The target is an ASCH domain-containing protein from Staphylococcus auricularis: MELQQLIGPTDSVILLSLQEPYFNKILSGEKHYEYRKRFKKHSTKALIYISKTQKQVVGMIQFGQPVIDRVDEIAAIAERDQPGHYDAIKSYLGEAKQGYAIPVEAVYLFELVTLAELKRQDPSFSVPQSYRGIQPSDPIWELVRHLEVKQRVISDDC

The starting design is a 64-residue minibinder: GLTREEVKEAFHKFIRDKYEERARSGEAPVFTEDDKREFLRQVGGDPNNLRWAEEFWERYIKFL

The site has two parts. The binder's first helix lies against target Glu20 to Glu30 and reaches Gln54, while its final residues pair, backbone to backbone, with target Lys150 to Ile154, just before the acidic Asp156 and Asp157. All structures and effects on binding here are computed predictions, presumably reasonable but not measured. Each step mutates the template, meaning the best design so far.

Q: What happens with serine in place of Ala28 and proline in place of Ile61?

A: The variant is expected to be a weaker binder, so the template stays. Both original residues only graze the target, and the variant has no reliable placement. Position 61 lies in the pairing strand, which proline may distort, though the loop serine could also contribute.

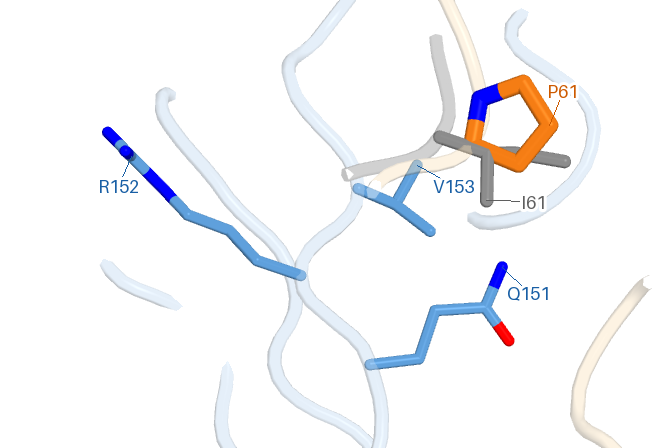
Proline in place of Ile61 near target Gln151, Arg152 and Val153, with the old side chain gray, the new one orange and target residues blue. Here and below, any dashes link polar atoms that lie close in one sampled model; the text goes by what most predictions agree on, which may be fewer bonds.

Q: What about phenylalanine in place of His12 and valine in place of Ile15?

A: A weaker binder is expected, and neither mutation is kept. In the first helix, His12 rests on target Ser28 and Gly29, and Ile15 on Ser28. The variant cannot be placed with confidence; losing histidine's polarity or isoleucine's reach might be responsible.

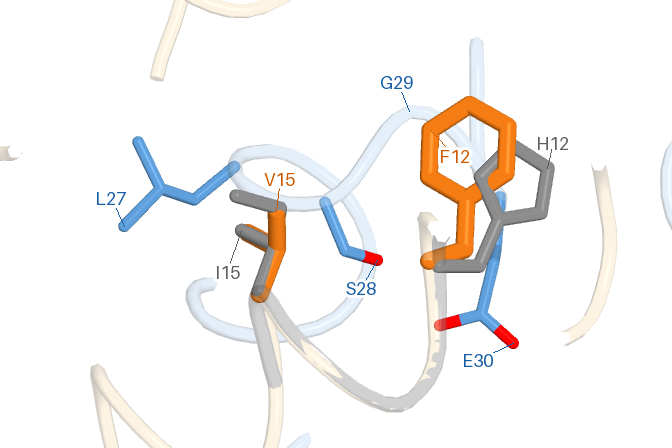
Phenylalanine in place of His12 and valine in place of Ile15, overlaid on the template's pose beside target Leu27 to Glu30.

Q: How does aspartate in place of Arg59 fare?

A: It is expected to give a weaker binder and is dropped. Arg59, in the third helix, lightly touches target Ile154, Asp156 and Cys158. No dependable complex emerges with aspartate, perhaps because the target's acidic tail repels it.

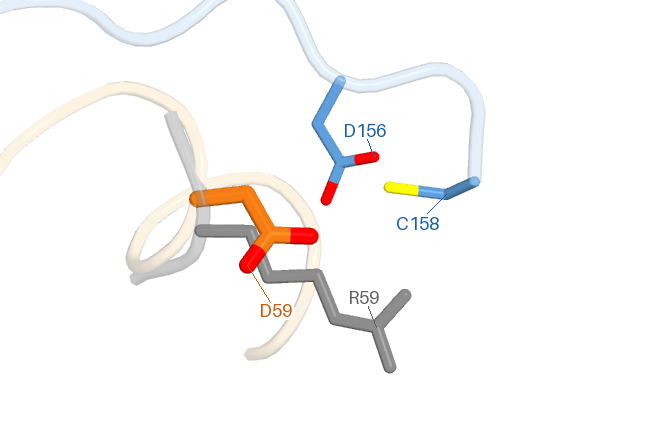
Aspartate in place of Arg59, overlaid on the template's pose near target Asp156 and Cys158.

Q: What follows from lysine in place of Glu9 and arginine in place of Ser25?

A: Predicted binding is about the same, and the template stands. Neither first-helix position holds a lasting target contact before or after, which may be why the added positive charge matters little.

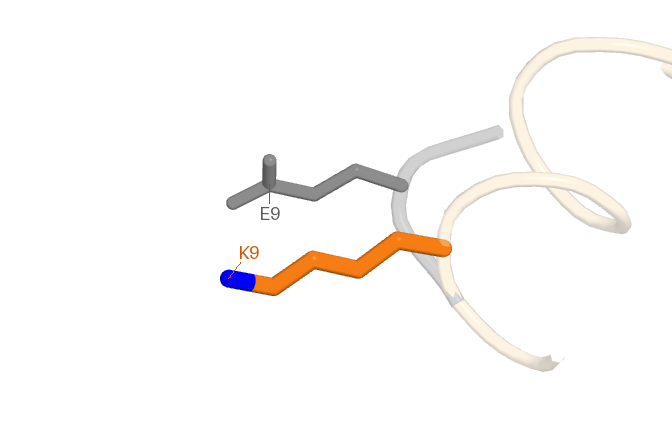
Lysine in place of Glu9, with no target residue near enough to draw.

Q: What does asparagine in place of Tyr60 do?

A: The result is expected to be a far stronger binder and becomes the template. Tyrosine, ending the third helix, shares a backbone hydrogen bond with target Ile154 and leans on Asp156. Asparagine keeps both contacts, packs against Ile154 and hydrogen-bonds to the Asp156 backbone. Binder Arg59, Ile61 and Lys62 also gain packing, though Tyr19 loses its contact with target Glu20. The small amide plausibly lets the whole segment sit closer.

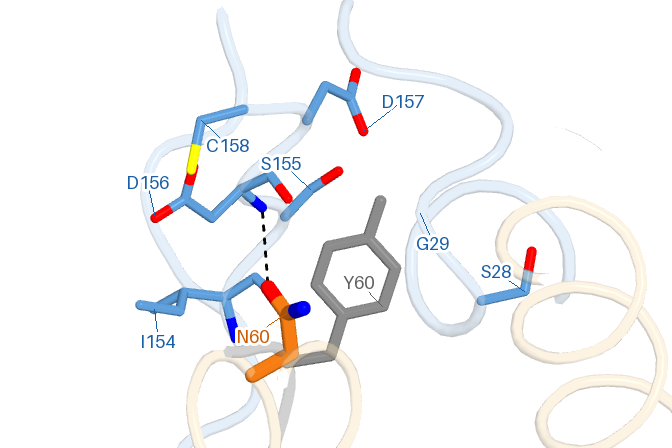
Asparagine in place of Tyr60, with target Ser28, Gly29 and Ile154 to Cys158.

Q: How does this template respond to phenylalanine in place of Ala23?

A: A far weaker binder is expected, so alanine stays. This first-helix alanine just brushes target Glu20 and Gln54, whereas the ring presses on both and on target Phe23, Leu27 and Val58. Meanwhile binder His12, Ile15 and Arg16 each lose a packing contact, suggesting that the bulk shifts the helix.

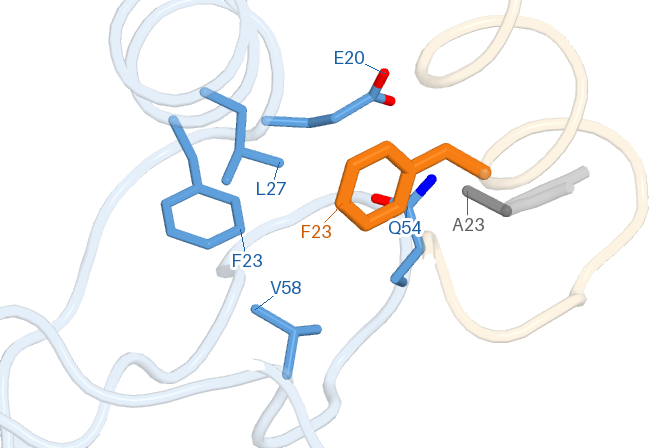
Phenylalanine in place of Ala23, among target Glu20, Phe23, Leu27, Gln54 and Val58.

Q: What comes of histidine in place of Arg16 and glutamine in place of Lys62?

A: This design is expected to be a stronger binder, and both mutations join the template. Histidine gives up arginine's salt bridge to target Glu30 but stays against Asn24 and adds a backbone hydrogen bond to it. In the strand, glutamine retains the pairing and packing with target Arg152 and adds a hydrogen bond. Removing a positive charge beside that arginine may help, but neither mutation can be credited alone.

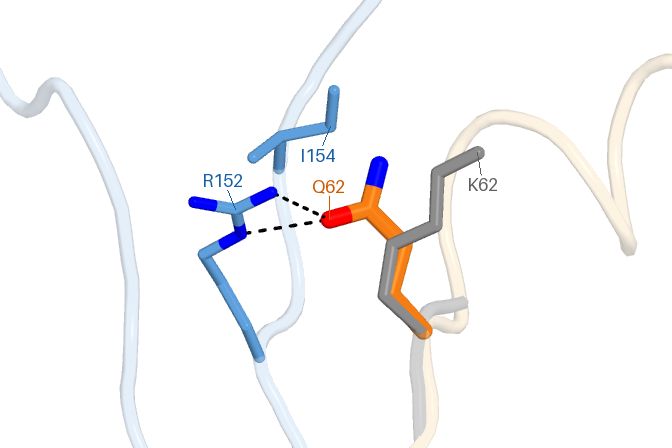
Glutamine in place of Lys62, beside target Arg152 and Ile154.

Q: What about phenylalanine in place of Ala23 together with proline in place of Ala28?

A: The pair is expected to make a far weaker binder and is discarded. Proline, like alanine, only skims target Leu112. The ring reaches beyond alanine's contact with target Gln54 to Glu20, Phe23 and Leu27, while binder His12 and Ile15 lose packing, again suggesting a displaced helix.

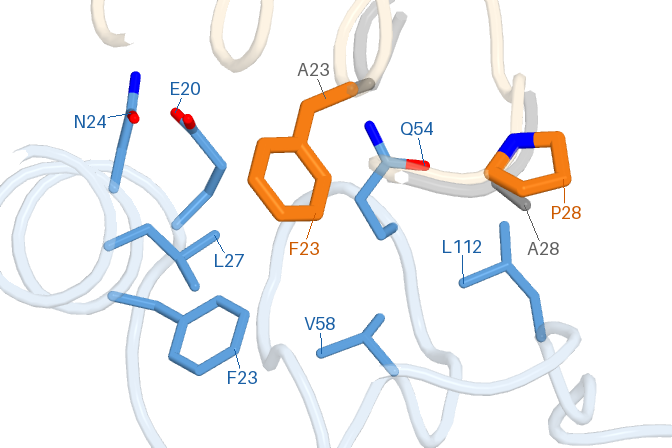
Phenylalanine in place of Ala23 and proline in place of Ala28, with target residues including Phe23, Leu27, Gln54 and Leu112.

Q: And phenylalanine in place of Ala23 alone, on the current template?

A: Again a far weaker binder is expected, so the ring needs no proline to do harm, and it is not kept. It covers much the same patch, while binder Tyr19 loses its packing against target Glu20 and its hydrogen bond to Gln54. The new contacts seem to cost more useful ones.

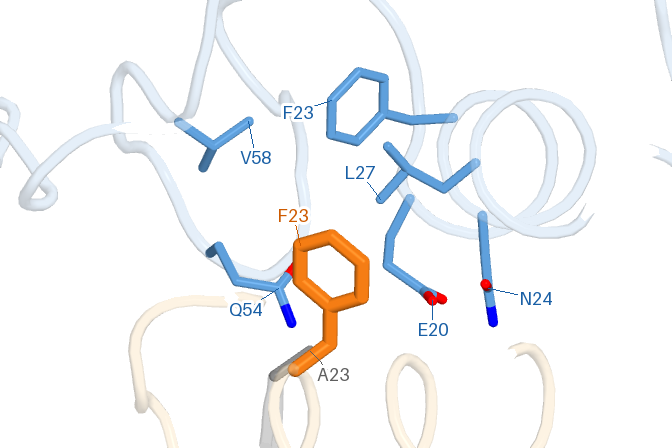
Phenylalanine in place of Ala23, with target Glu20, Phe23, Asn24, Leu27, Gln54 and Val58.

Q: What if arginine in place of His16 accompanies phenylalanine in place of Ala23?

A: The variant is expected to be a weaker binder, leaving the template unchanged. Arginine regains the salt bridge to target Glu30 but lacks histidine's contacts with Asn24. The ring now touches only target Gln54, as alanine does, and binder Tyr19 again parts from target Glu20.

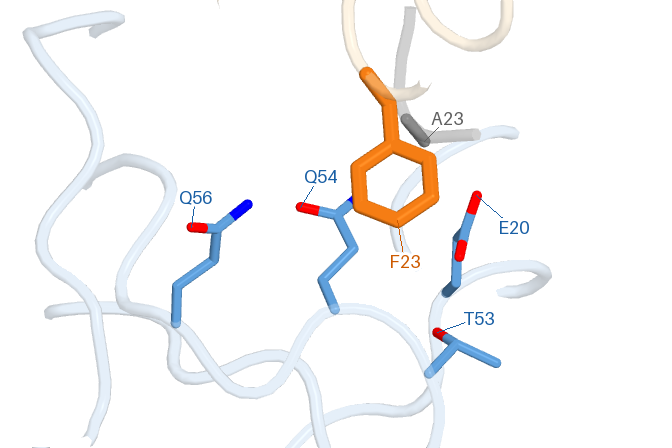
Phenylalanine in place of Ala23, near target Glu20, Thr53, Gln54 and Gln56.

Q: How do glutamine in place of Tyr19 and tryptophan in place of Gln62 fare?

A: They are expected to yield a far weaker binder and are dropped. Tyr19 spreads over target Glu20, Phe23, Asn24 and Leu27 and hydrogen-bonds to Gln54, while Gln62 bonds to target Arg152. The variant has no trustworthy placement. Losing the aromatic anchor, enlarging the strand residue, or both could explain this.

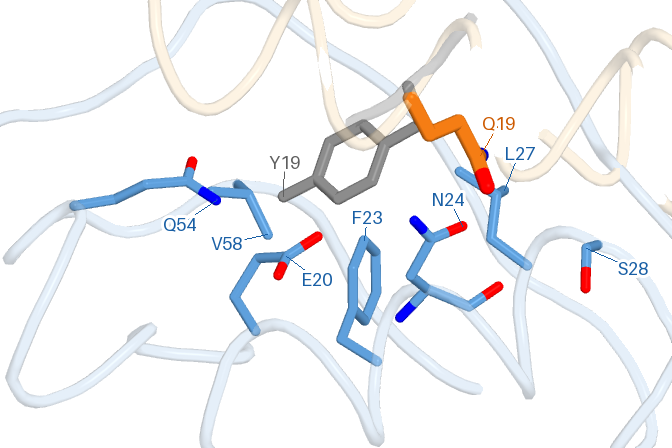
Glutamine in place of Tyr19, overlaid on the template's pose among target residues including Phe23, Asn24, Leu27 and Gln54.

Q: What happens with valine in place of Phe56 and leucine in place of Ile61?

A: A weaker binder is expected, so the template holds. Valine, in the third helix, loses phenylalanine's faint contact with target Asp156 and Cys158. Leucine still meets target Val153, but binder Arg59, Asn60 and Gln62 lose packing. Either mutation might loosen this segment.

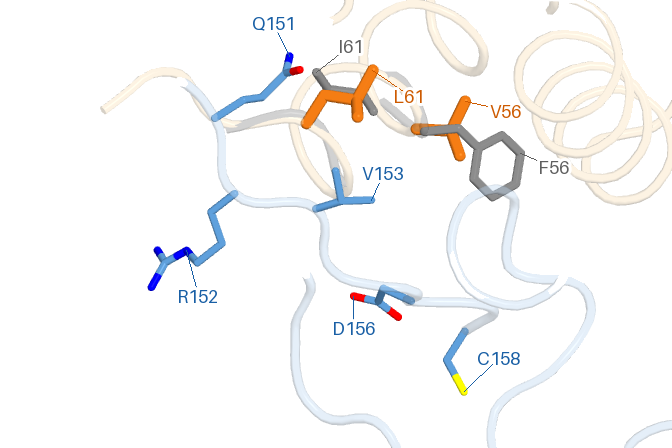
Leucine in place of Ile61 and valine in place of Phe56, with target Gln151 to Val153, Asp156 and Cys158.

Q: And glycine in place of Pro29 with leucine in place of Ile61?

A: This too is expected to be a weaker binder and is set aside. Proline packs against target Leu109, which glycine hardly reaches. Leucine keeps the contact with target Val153, yet binder His16 and Tyr19 lose hydrogen bonds. A floppier loop or leucine's lower preference for strands could be the cause.

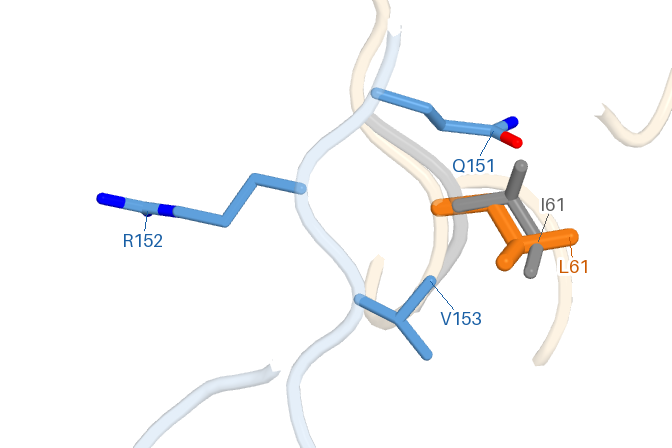
Leucine in place of Ile61, beside target Gln151, Arg152 and Val153.

Q: What does glutamine in place of His12 do?

A: An about equally strong binder is expected, and histidine stays. It lies against target Ser28 and Gly29 and hydrogen-bonds to Asp157, whereas glutamine bonds to the Gly29 backbone. One polar arrangement apparently substitutes for another.

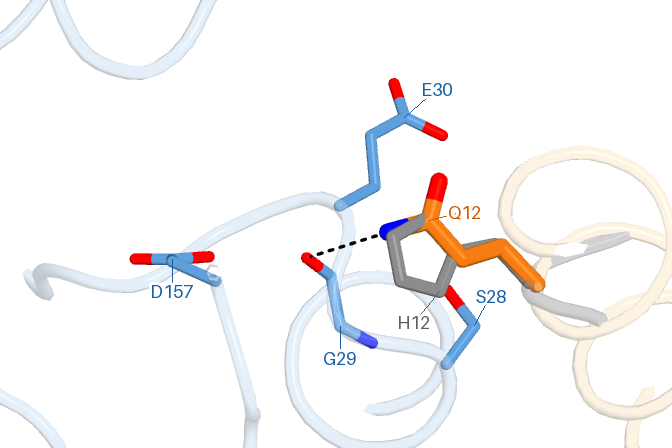
Glutamine in place of His12, near target Ser28, Gly29, Glu30 and Asp157.

Q: What follows from arginine in place of Lys8 and glutamate in place of Ala23?

A: The design is expected to be a far weaker binder and is not adopted. Position 8 still touches target Asp157, and position 23 target Gln54, but binder His12 and Arg59 lose hydrogen bonds to the target's tail. The contacts hardly explain so large a drop; glutamate's size, or its charge near target Glu20, may contribute.

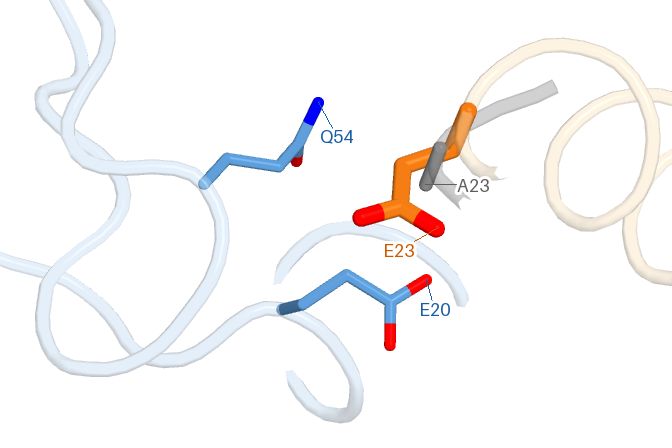
Glutamate in place of Ala23, beside target Glu20 and Gln54.

Q: How does proline in place of Ala28 fare by itself?

A: Expected binding is essentially unchanged, and the template remains. Both loop residues merely brush target Leu112, which supports blaming phenylalanine in the earlier step that paired it with this proline.

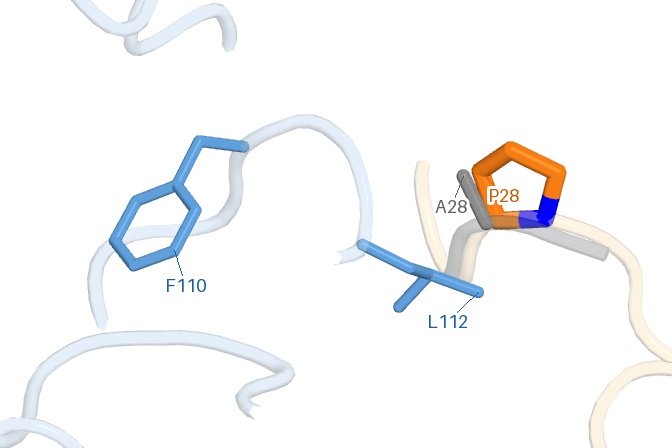
Proline in place of Ala28, near target Phe110 and Leu112.

The best design carries His16, Asn60 and Gln62, has a confidently modelled interface, and is expected to be a far stronger binder than the start: GLTREEVKEAFHKFIHDKYEERARSGEAPVFTEDDKREFLRQVGGDPNNLRWAEEFWERNIQFL

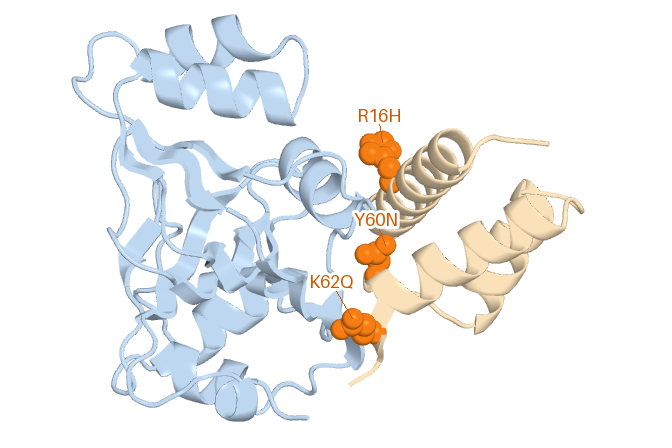
The final complex, with the target pale blue, the binder pale orange and side chains that differ from the start as orange spheres.

The predictions favor a binder that pairs a strand with target Lys150 to Ile154 and lays a helix across target Glu20 to Gly29. The clearest gain comes from a small amide at binder position 60, which bonds to the backbone of target Asp156. Around it, they favor positive Arg59 by the acidic tail, branched Ile61 against target Val153 and neutral Gln62 beside target Arg152, the last tested only jointly with His16.

In the binder's first helix, the favored pattern is a polar residue at 12, hydrophobic Ile15, His16 against target Asn24, aromatic Tyr19 and small Ala23. The binder's Pro29, Val30 and Phe31 add nonpolar packing between the two regions. Several of these preferences rest on paired mutations or contacts alone.

The predictions argue against a bulky ring at binder position 23 and aspartate at 59 and, less certainly, against glutamate at 23 or proline in the strand. Extra contacts at one residue are no gain if its neighbors lose their hold.